# Side-chain swaps in a minibinder against a DUF2190 family protein

The target, a DUF2190 family protein or possibly one domain of it: MSVCFNGISDVVVTFQTASAAIGDLVAVSANKTVEKAGASDSICGLVVSKNGGFVGVQIKGAMELSCTDSAIALGRQEIVPDGSNGIKKPASGASGLPVLVVDMNSDKSKVTVIL

The starting minibinder: HHLSPEEEREIERFVNEVMRAVRRMMRETGGMLSELSTNFSVDGRPGRVTFPVDPGAREFLRRYMREVVNQ

Folding the sequences together gives this model.
């Protein structure tokens, strides 16, 4: 019998927050602290749990995100927050978070990314 | 209850590999790691387990893998 370790897939990290909620895309706002990301902020991750003034933020792994930008494509892409918990491409000449887009629905309103 | 000594050794080796990764990531995150998912296979059959990172994680993984192997 062989039991193989095939790696870590999802990583959740605890941050402090004043107001972030489950389902928010967040940015780091201070040491060990996140808040809901504004449009084009640097993405930290997605809030998946909350307990009091602390949130669990998924910083690695697969997630389904809302998308407001029809220019998103499968494969390696860069993304930024759209300001409403969805994603879009960065403005021309700007940088975003590199991700792997692995699935999209027919109108590209939902995309699955790997961070 | 009916695992062979070989099966127990394989589970313990797996748990040690996972816990090594946990310790590395605890250092890298400055102690902020709260939950992980790990992928594994048992005789080529894929599996995945999500666990909280706390003092009970090692025993949780042992018990989880004993159930997987016993199927």

Every structure here was predicted, and every effect rests on a computed assessment of the interface rather than a measurement.

## Variant 1: E10Y/F14V/R48E

In the binder's first helix, E10 touched target M1 and hydrogen-bonded to the V3 backbone, while F14 covered target V3, C4 and F5. On the binder's second strand, R48 bonded to target S9 and formed a salt bridge with D10.

Predicted affinity fell. Y10 only grazed target M1, V14 no longer reached F5, and E48 put a negative charge beside D10. Lost packing and charge repulsion may both have contributed.

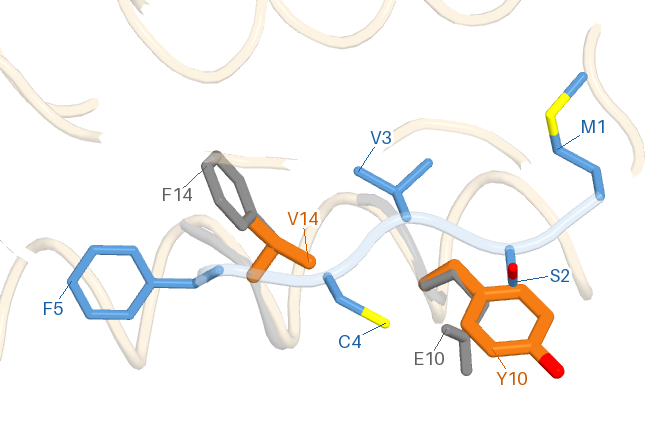
F14V and E10Y by target M1 to F5, with old side chains gray, new ones orange and target residues blue. In every panel, a dashed line is a polar contact in that particular model; some don't hold up in repeat predictions, and the text doesn't count them.

## Variant 2: E7R/E35Y/S41V

The binder's helical E7 rested on target M1. In its first strand, E35 and S41 paired backbones with target V12 and C4, respectively, and E35 also packed against V12.

Against the starting design, still the incumbent, predicted affinity dropped. Both pairings survived, but R7 traded target M1 for a hydrogen bond to S2. Binder E10 and S34 lost bonds to the target backbone, suggesting a slightly disturbed fit.

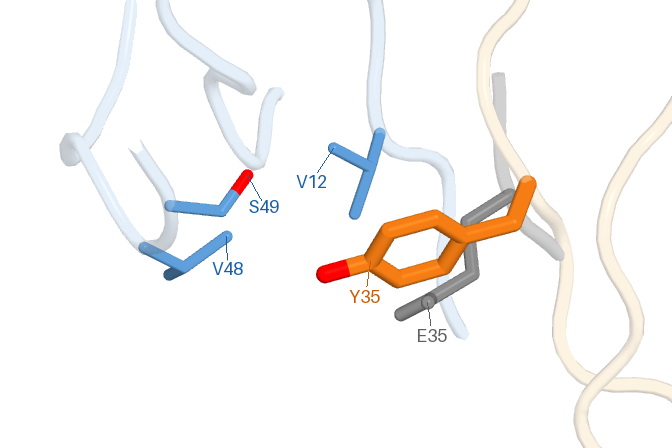
E35Y with target V12, V48 and S49.

## Variant 3: F14A/A21S/M32R

Binder F14 covered target V3 to F5, and A21, further along the helix, touched target I8. The binder's loop residue M32 lay against target V13, F15 and K32 and paired backbones with T14.

Predicted affinity fell sharply, and the binder could not be placed reliably. Removing an aromatic ring and bringing a positive charge toward target K32 were both plausible causes.

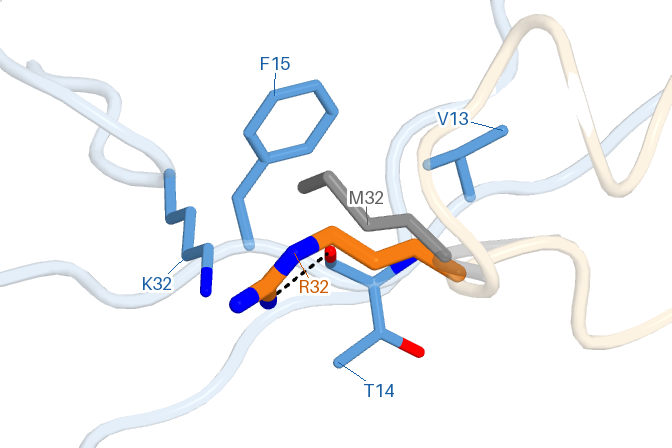
M32R with target V13, T14, F15 and K32.

## Variant 4: L33V/T38V/S41T

The binder's loop residue L33 brushed target V11 and V12. Along the binder's strand, T38 hydrogen-bonded to the backbone of target G7, and S41 paired with C4.

Predicted affinity rose, making this variant the incumbent. V38 gave up the hydrogen bond and packed against target F5, as binder A21 now did too. V33 remained peripheral, and T41 kept its pairing. Better burial of F5 may have helped, as may the strand preference of beta-branched residues, but no swap was tested alone.

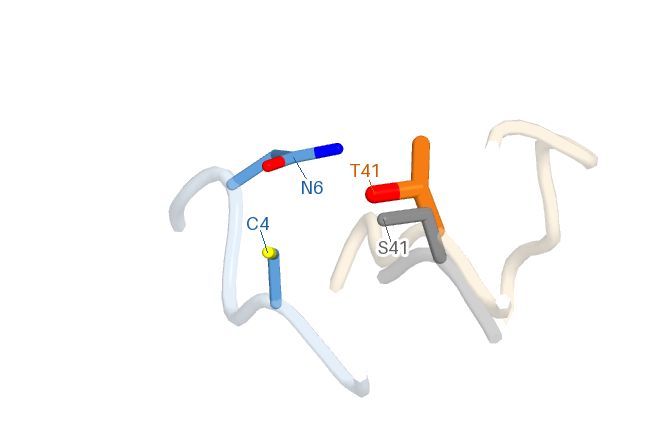
S41T with target C4 and N6.

## Variant 5: E10A/S37N/V42R

Binder E10 touched target M1 and bonded to the V3 backbone, while binder V42 packed on V3. Mid-strand, binder S37 hydrogen-bonded to target S9 and D10.

A steep fall in predicted affinity followed. A10 retained only target M1, R42 made glancing contacts, and N37 kept the backbone pairing but bonded its side chain to S9 instead of D10. Uncovering the hydrophobic V3 was a likely cost.

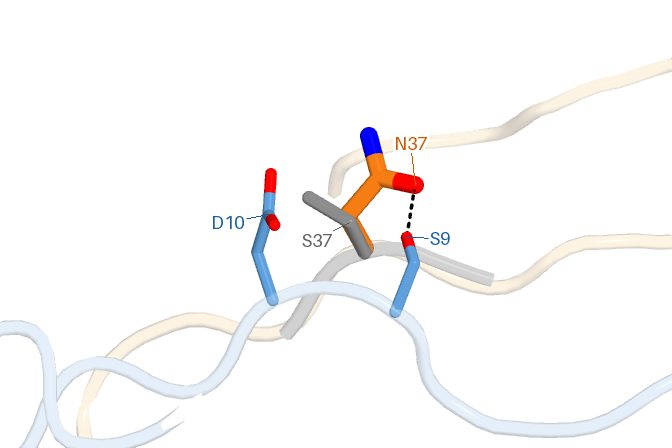
S37N with target S9 and D10.

## Variant 6: E7D/M32Y/S34L

Binder E7 touched target M1, and M32 nestled against target V13, F15 and K32. At the start of the binder's strand, S34 hydrogen-bonded to target T14 and the V12 backbone.

Predicted affinity plunged, with no dependable placement of the binder. Leucine lacks serine's hydroxyl, and a rigid tyrosine may not have fitted where methionine could bend.

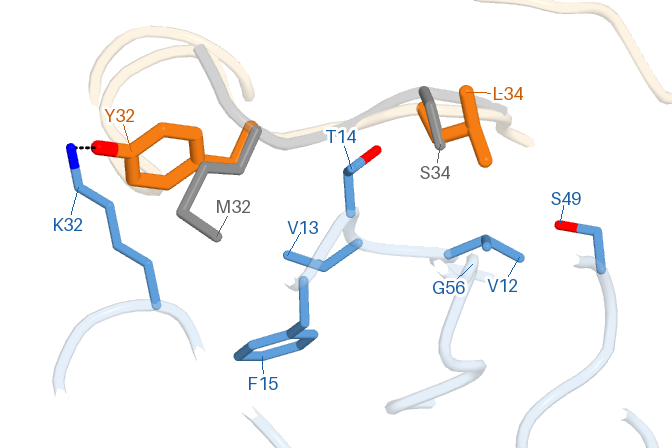
M32Y and S34L with target V12 to F15 and K32.

## Variant 7: E35Y/L36F/F40L

All these swaps lay in the binder's first strand. E35 paired with target V12, L36 packed against I8 and V11, and F40 skimmed C4 and N6.

The variant suffered a large fall in predicted affinity, and its pose was uncertain. E35Y had left the pairing intact in variant 2, so crowding by F36 or weaker internal support from L40 seemed likelier explanations.

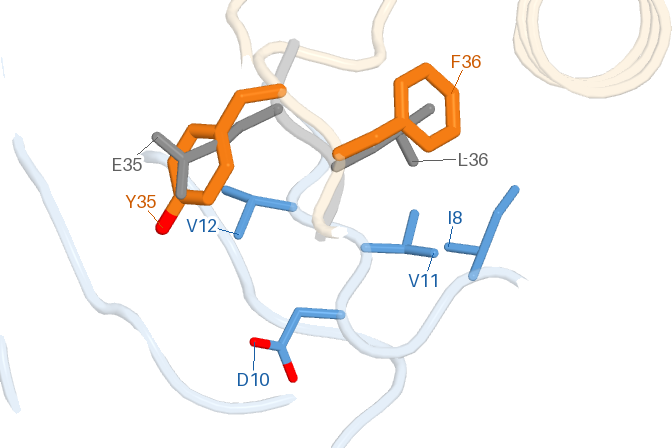
E35Y and L36F with target I8, D10, V11 and V12.

## Variant 8: E7Y/S37N/F40M

Binder E7 met target M1, S37 bonded to target S9 and D10, and F40 lay at the fringe of target C4 and N6.

Predicted affinity fell a long way. Y7 and M40 made much the same contacts as their predecessors, while N37 again lost the side-chain bond to target D10. Its presence in another large decline made asparagine a suspect, though these modest contact changes did not explain the size of the fall.

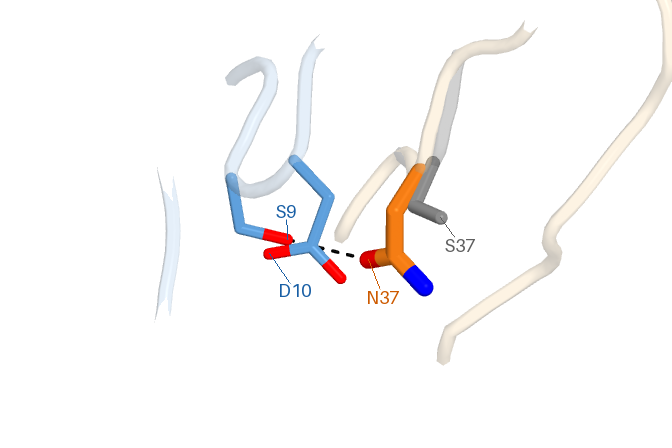
S37N beside target S9 and D10.

## Variant 9: V33Y/E35V/T41R

Binder V33 lightly touched target V11 to V13, while E35 and T41 paired backbones with target V12 and C4, respectively.

Here predicted affinity dropped heavily. R41 kept its pairing and reached target N6, but Y33 now met target V48, and V35 left V12 for target A62. That end of the binder's strand had apparently slipped out of place.

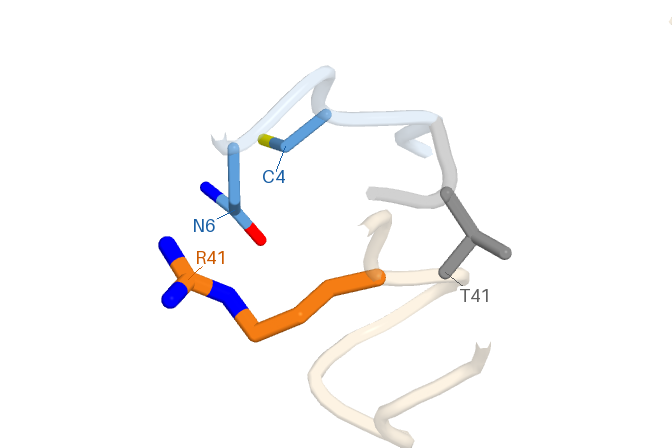
T41R with target C4 and N6.

## Variant 10: E10I/S34M/T41Y

Binder E10 bonded to the backbone of target V3, S34 to target V12 and T14, and T41 paired with target C4.

The result was a severe fall in predicted affinity and no trustworthy pose. Neither isoleucine nor methionine could replace the lost side-chain hydrogen bonds, which may have secured opposite ends of the interface.

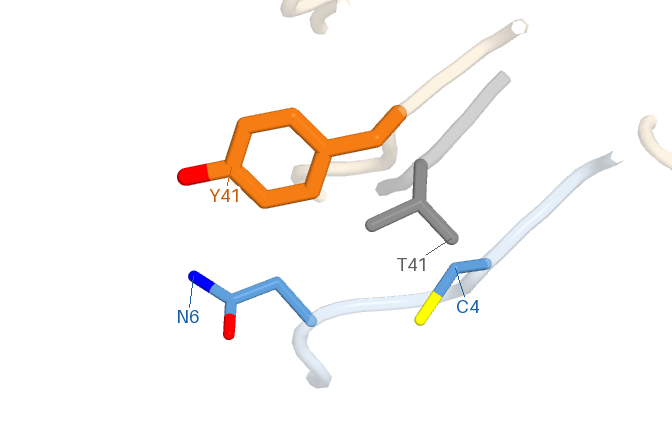
T41Y with target C4 and N6.

## Variant 11: L36I/T41S/V42L

In the binder's strand, L36 spanned target I8 and V11, T41 paired with C4, and V42 sat against V3.

Predicted affinity declined. I36 lost target V11, L42 shifted from V3 to M1, and S41 added a bond to N6, while binder R48 lost its bond to target S9. Side-chain shape probably mattered here, since the swaps preserved chemical character.

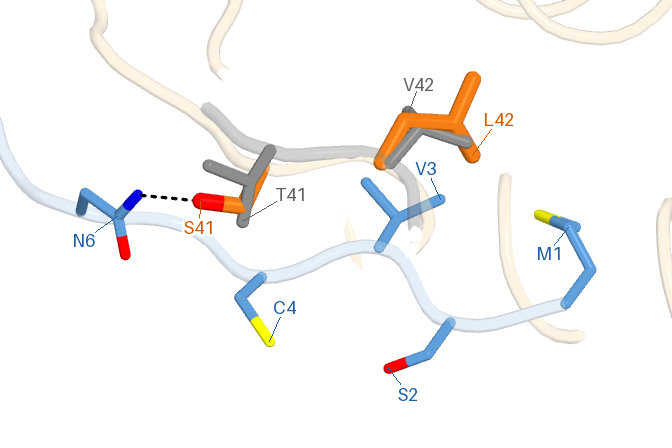
T41S and V42L with target M1 to C4 and N6.

## Variant 12: E6F/E35K/D43W

The binder's helical E6 bonded to the backbone of target M1, and E35 paired with V12. Its loop residue D43 touched target M1 and bonded to S2 through both backbone and side chain.

Predicted affinity held about level, so the incumbent stayed. F6 hardly reached target M1, but K35 and W43 preserved their backbone pairing and packing. Backbone contacts can survive a change of side chain, which may explain the tolerance.

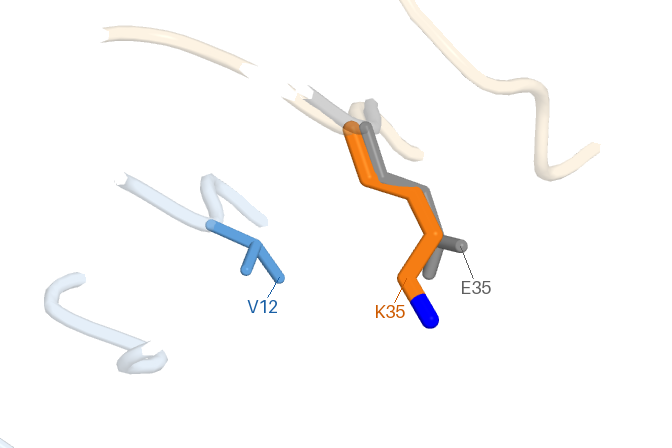
E35K with target V12.

## Variant 13: S37T/T41Q/V69M

Binder S37 bonded to target S9 and D10, and T41 paired with C4. From the binder's second helix, V69 touched target M1.

There was no real change in predicted affinity, and the swaps were not kept. Q41 added contact with target N6, and M69 with V3. T37 retained the main pairing but lost the side-chain bond to target D10, suggesting that this bond alone could not explain the S37N results.

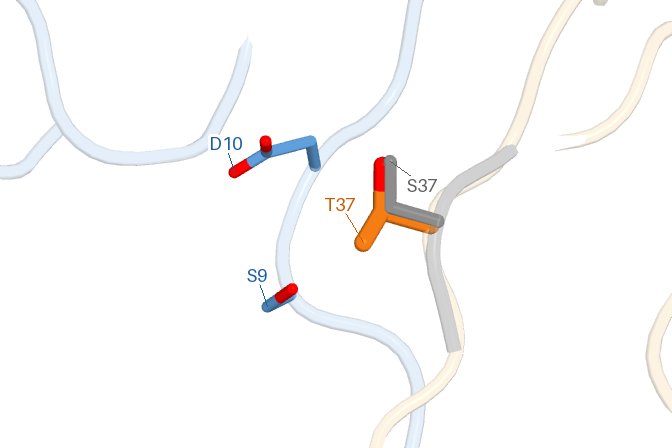
S37T with target S9 and D10.

## Variant 14: E17K/S34G/V69T

The binder's helical E17 leaned on target F5, S34 bonded to target V12 and T14, and V69 touched target M1.

This combination lowered predicted affinity. K17 drew back from target F5, while T69 still met M1. G34 kept only the backbone pairing with target V12, so lost hydroxyl bonds and glycine's flexibility may have loosened the strand.

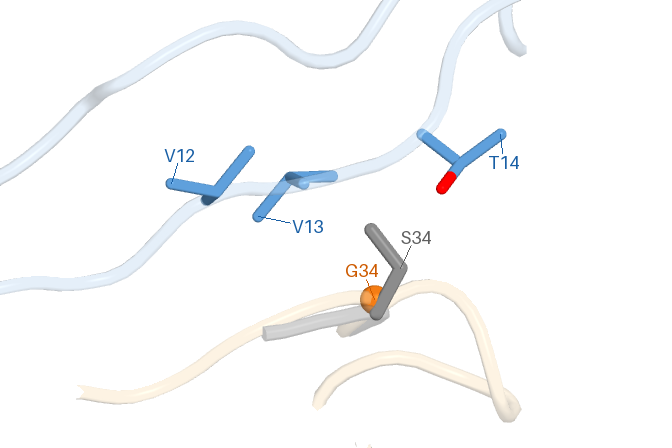
S34G with target V12, V13 and T14.

## Variant 15: E17R/A21E/N39D

One helical turn apart, binder E17 and A21 both touched target F5. Binder N39 paired backbones with target N6 and G7.

Predicted affinity climbed, and this variant became the incumbent. R17 and E21 both packed on target F5, E21 also reached I8, and D39 preserved the pairing. Long charged side chains can bury their carbon stems while leaving their tips in water. R17 and E21 might also have steadied the helix through mutual attraction, though individual contributions remained unresolved.

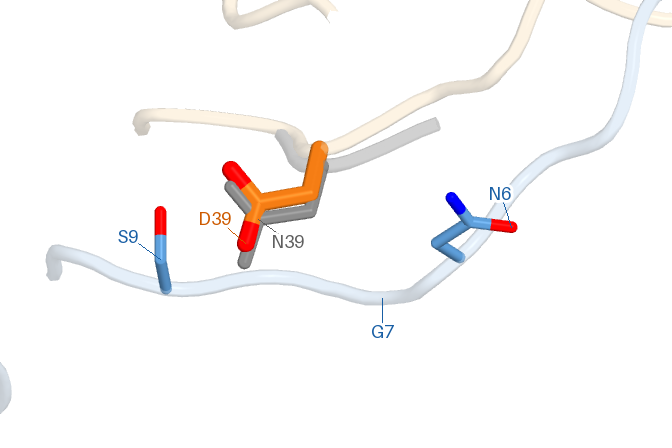
N39D with target N6, G7 and S9.

## Variant 16: M25W

Binder M25, further along the same helix, packed against target V11.

With this single swap, predicted affinity rose, and the variant replaced the incumbent. W25 still packed on target V11, and binder S37 lost its bond to target D10, so the contacts did not explain the gain. The broad indole ring may have covered the hydrophobic surface more fully.

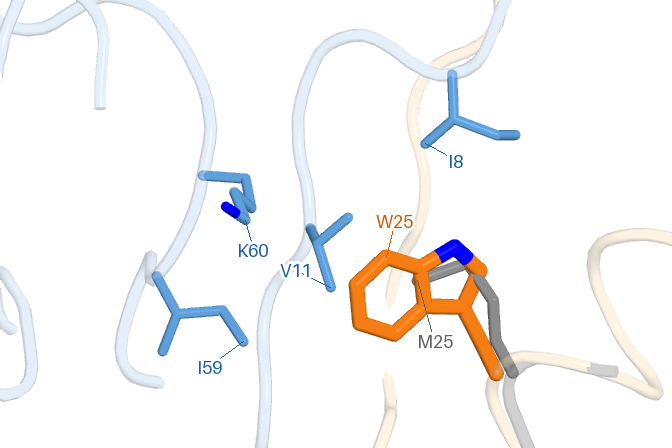
M25W with target I8, V11, I59 and K60.

## Variant 17: R17E/D39V/F40A

Binder R17 lay on target F5, D39 paired with target N6 and G7, and F40 just reached target C4 and N6.

Predicted affinity went down. The new residues kept those contacts, and V39 added packing on target N6, but binder E10 and S37 lost bonds to target V3 and S9, respectively. E17 may have repelled binder E21, or removing the F40 ring may have weakened the binder's core.

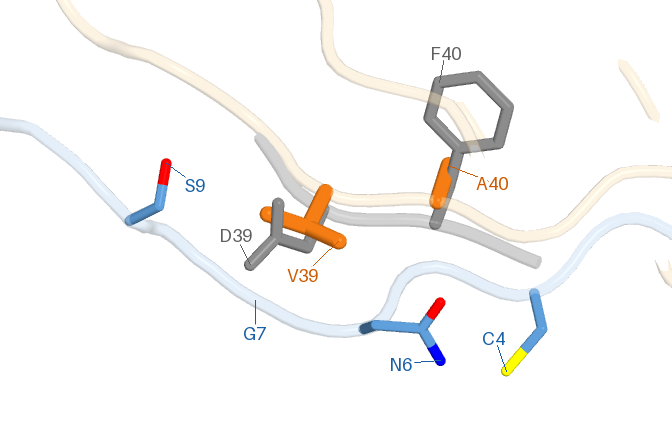
D39V and F40A with target C4, N6, G7 and S9.

## Variant 18: F14M/E21F/M32Y

Binder F14 covered target V3 to F5, E21 touched target F5 and I8, and M32 lay against target V13, F15 and K32.

Predicted affinity collapsed, leaving the binder's position unresolved. Earlier variants that replaced F14 or M32 had also declined, hinting that both suited their sites closely, although F21 could have added crowding.

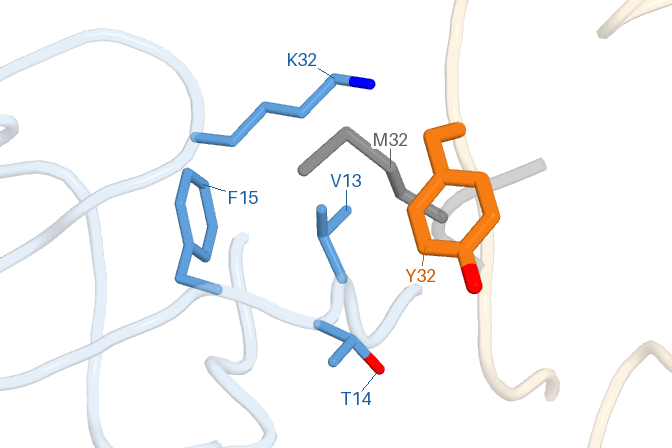
M32Y with target V13, T14, F15 and K32.

## What this target wants from a binder

The best design was variant 16, carrying L33V/T38V/S41T, E17R/A21E/N39D and M25W. Its predicted affinity was far above that of the start, and its interface was modelled with confidence.

Its sequence: HHLSPEEEREIERFVNRVMREVRRWMRETGGMVSELSVDFTVDGRPGRVTFPVDPGAREFLRRYMREVVNQ

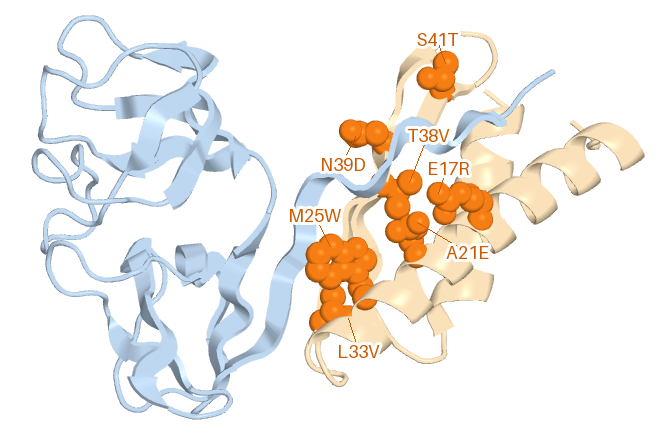
The whole final complex, with the target pale blue, the binder pale orange and side chains that differ from the start as orange spheres.

The predictions favored a binder whose residues 32 to 43 paired backbones along target S2 to T14, with a helix covering the adjacent hydrophobic side chains. On the binder, that meant aromatic F14 over target V3 to F5, with V18, V38 and the long stems of R17 and E21 around F5. Bulky W25, the only isolated gain, joined L36 at target V11. Flexible M32 suited target V13 and F15, and compact V42 suited V3.

The favored polar residues were binder E10 for the target V3 backbone, S34 for target V12 and T14, and positively charged R48 for target D10. Serine or threonine suited binder position 37, and threonine or glutamine position 41, while K35 and W43 were tolerated.

The predictions disfavored variants that replaced binder E10, F14, M32, S34, L36, F40 or V42, introduced asparagine at 37, or put a negative charge at 48. Because those swaps always came with others, each warning remains an inference.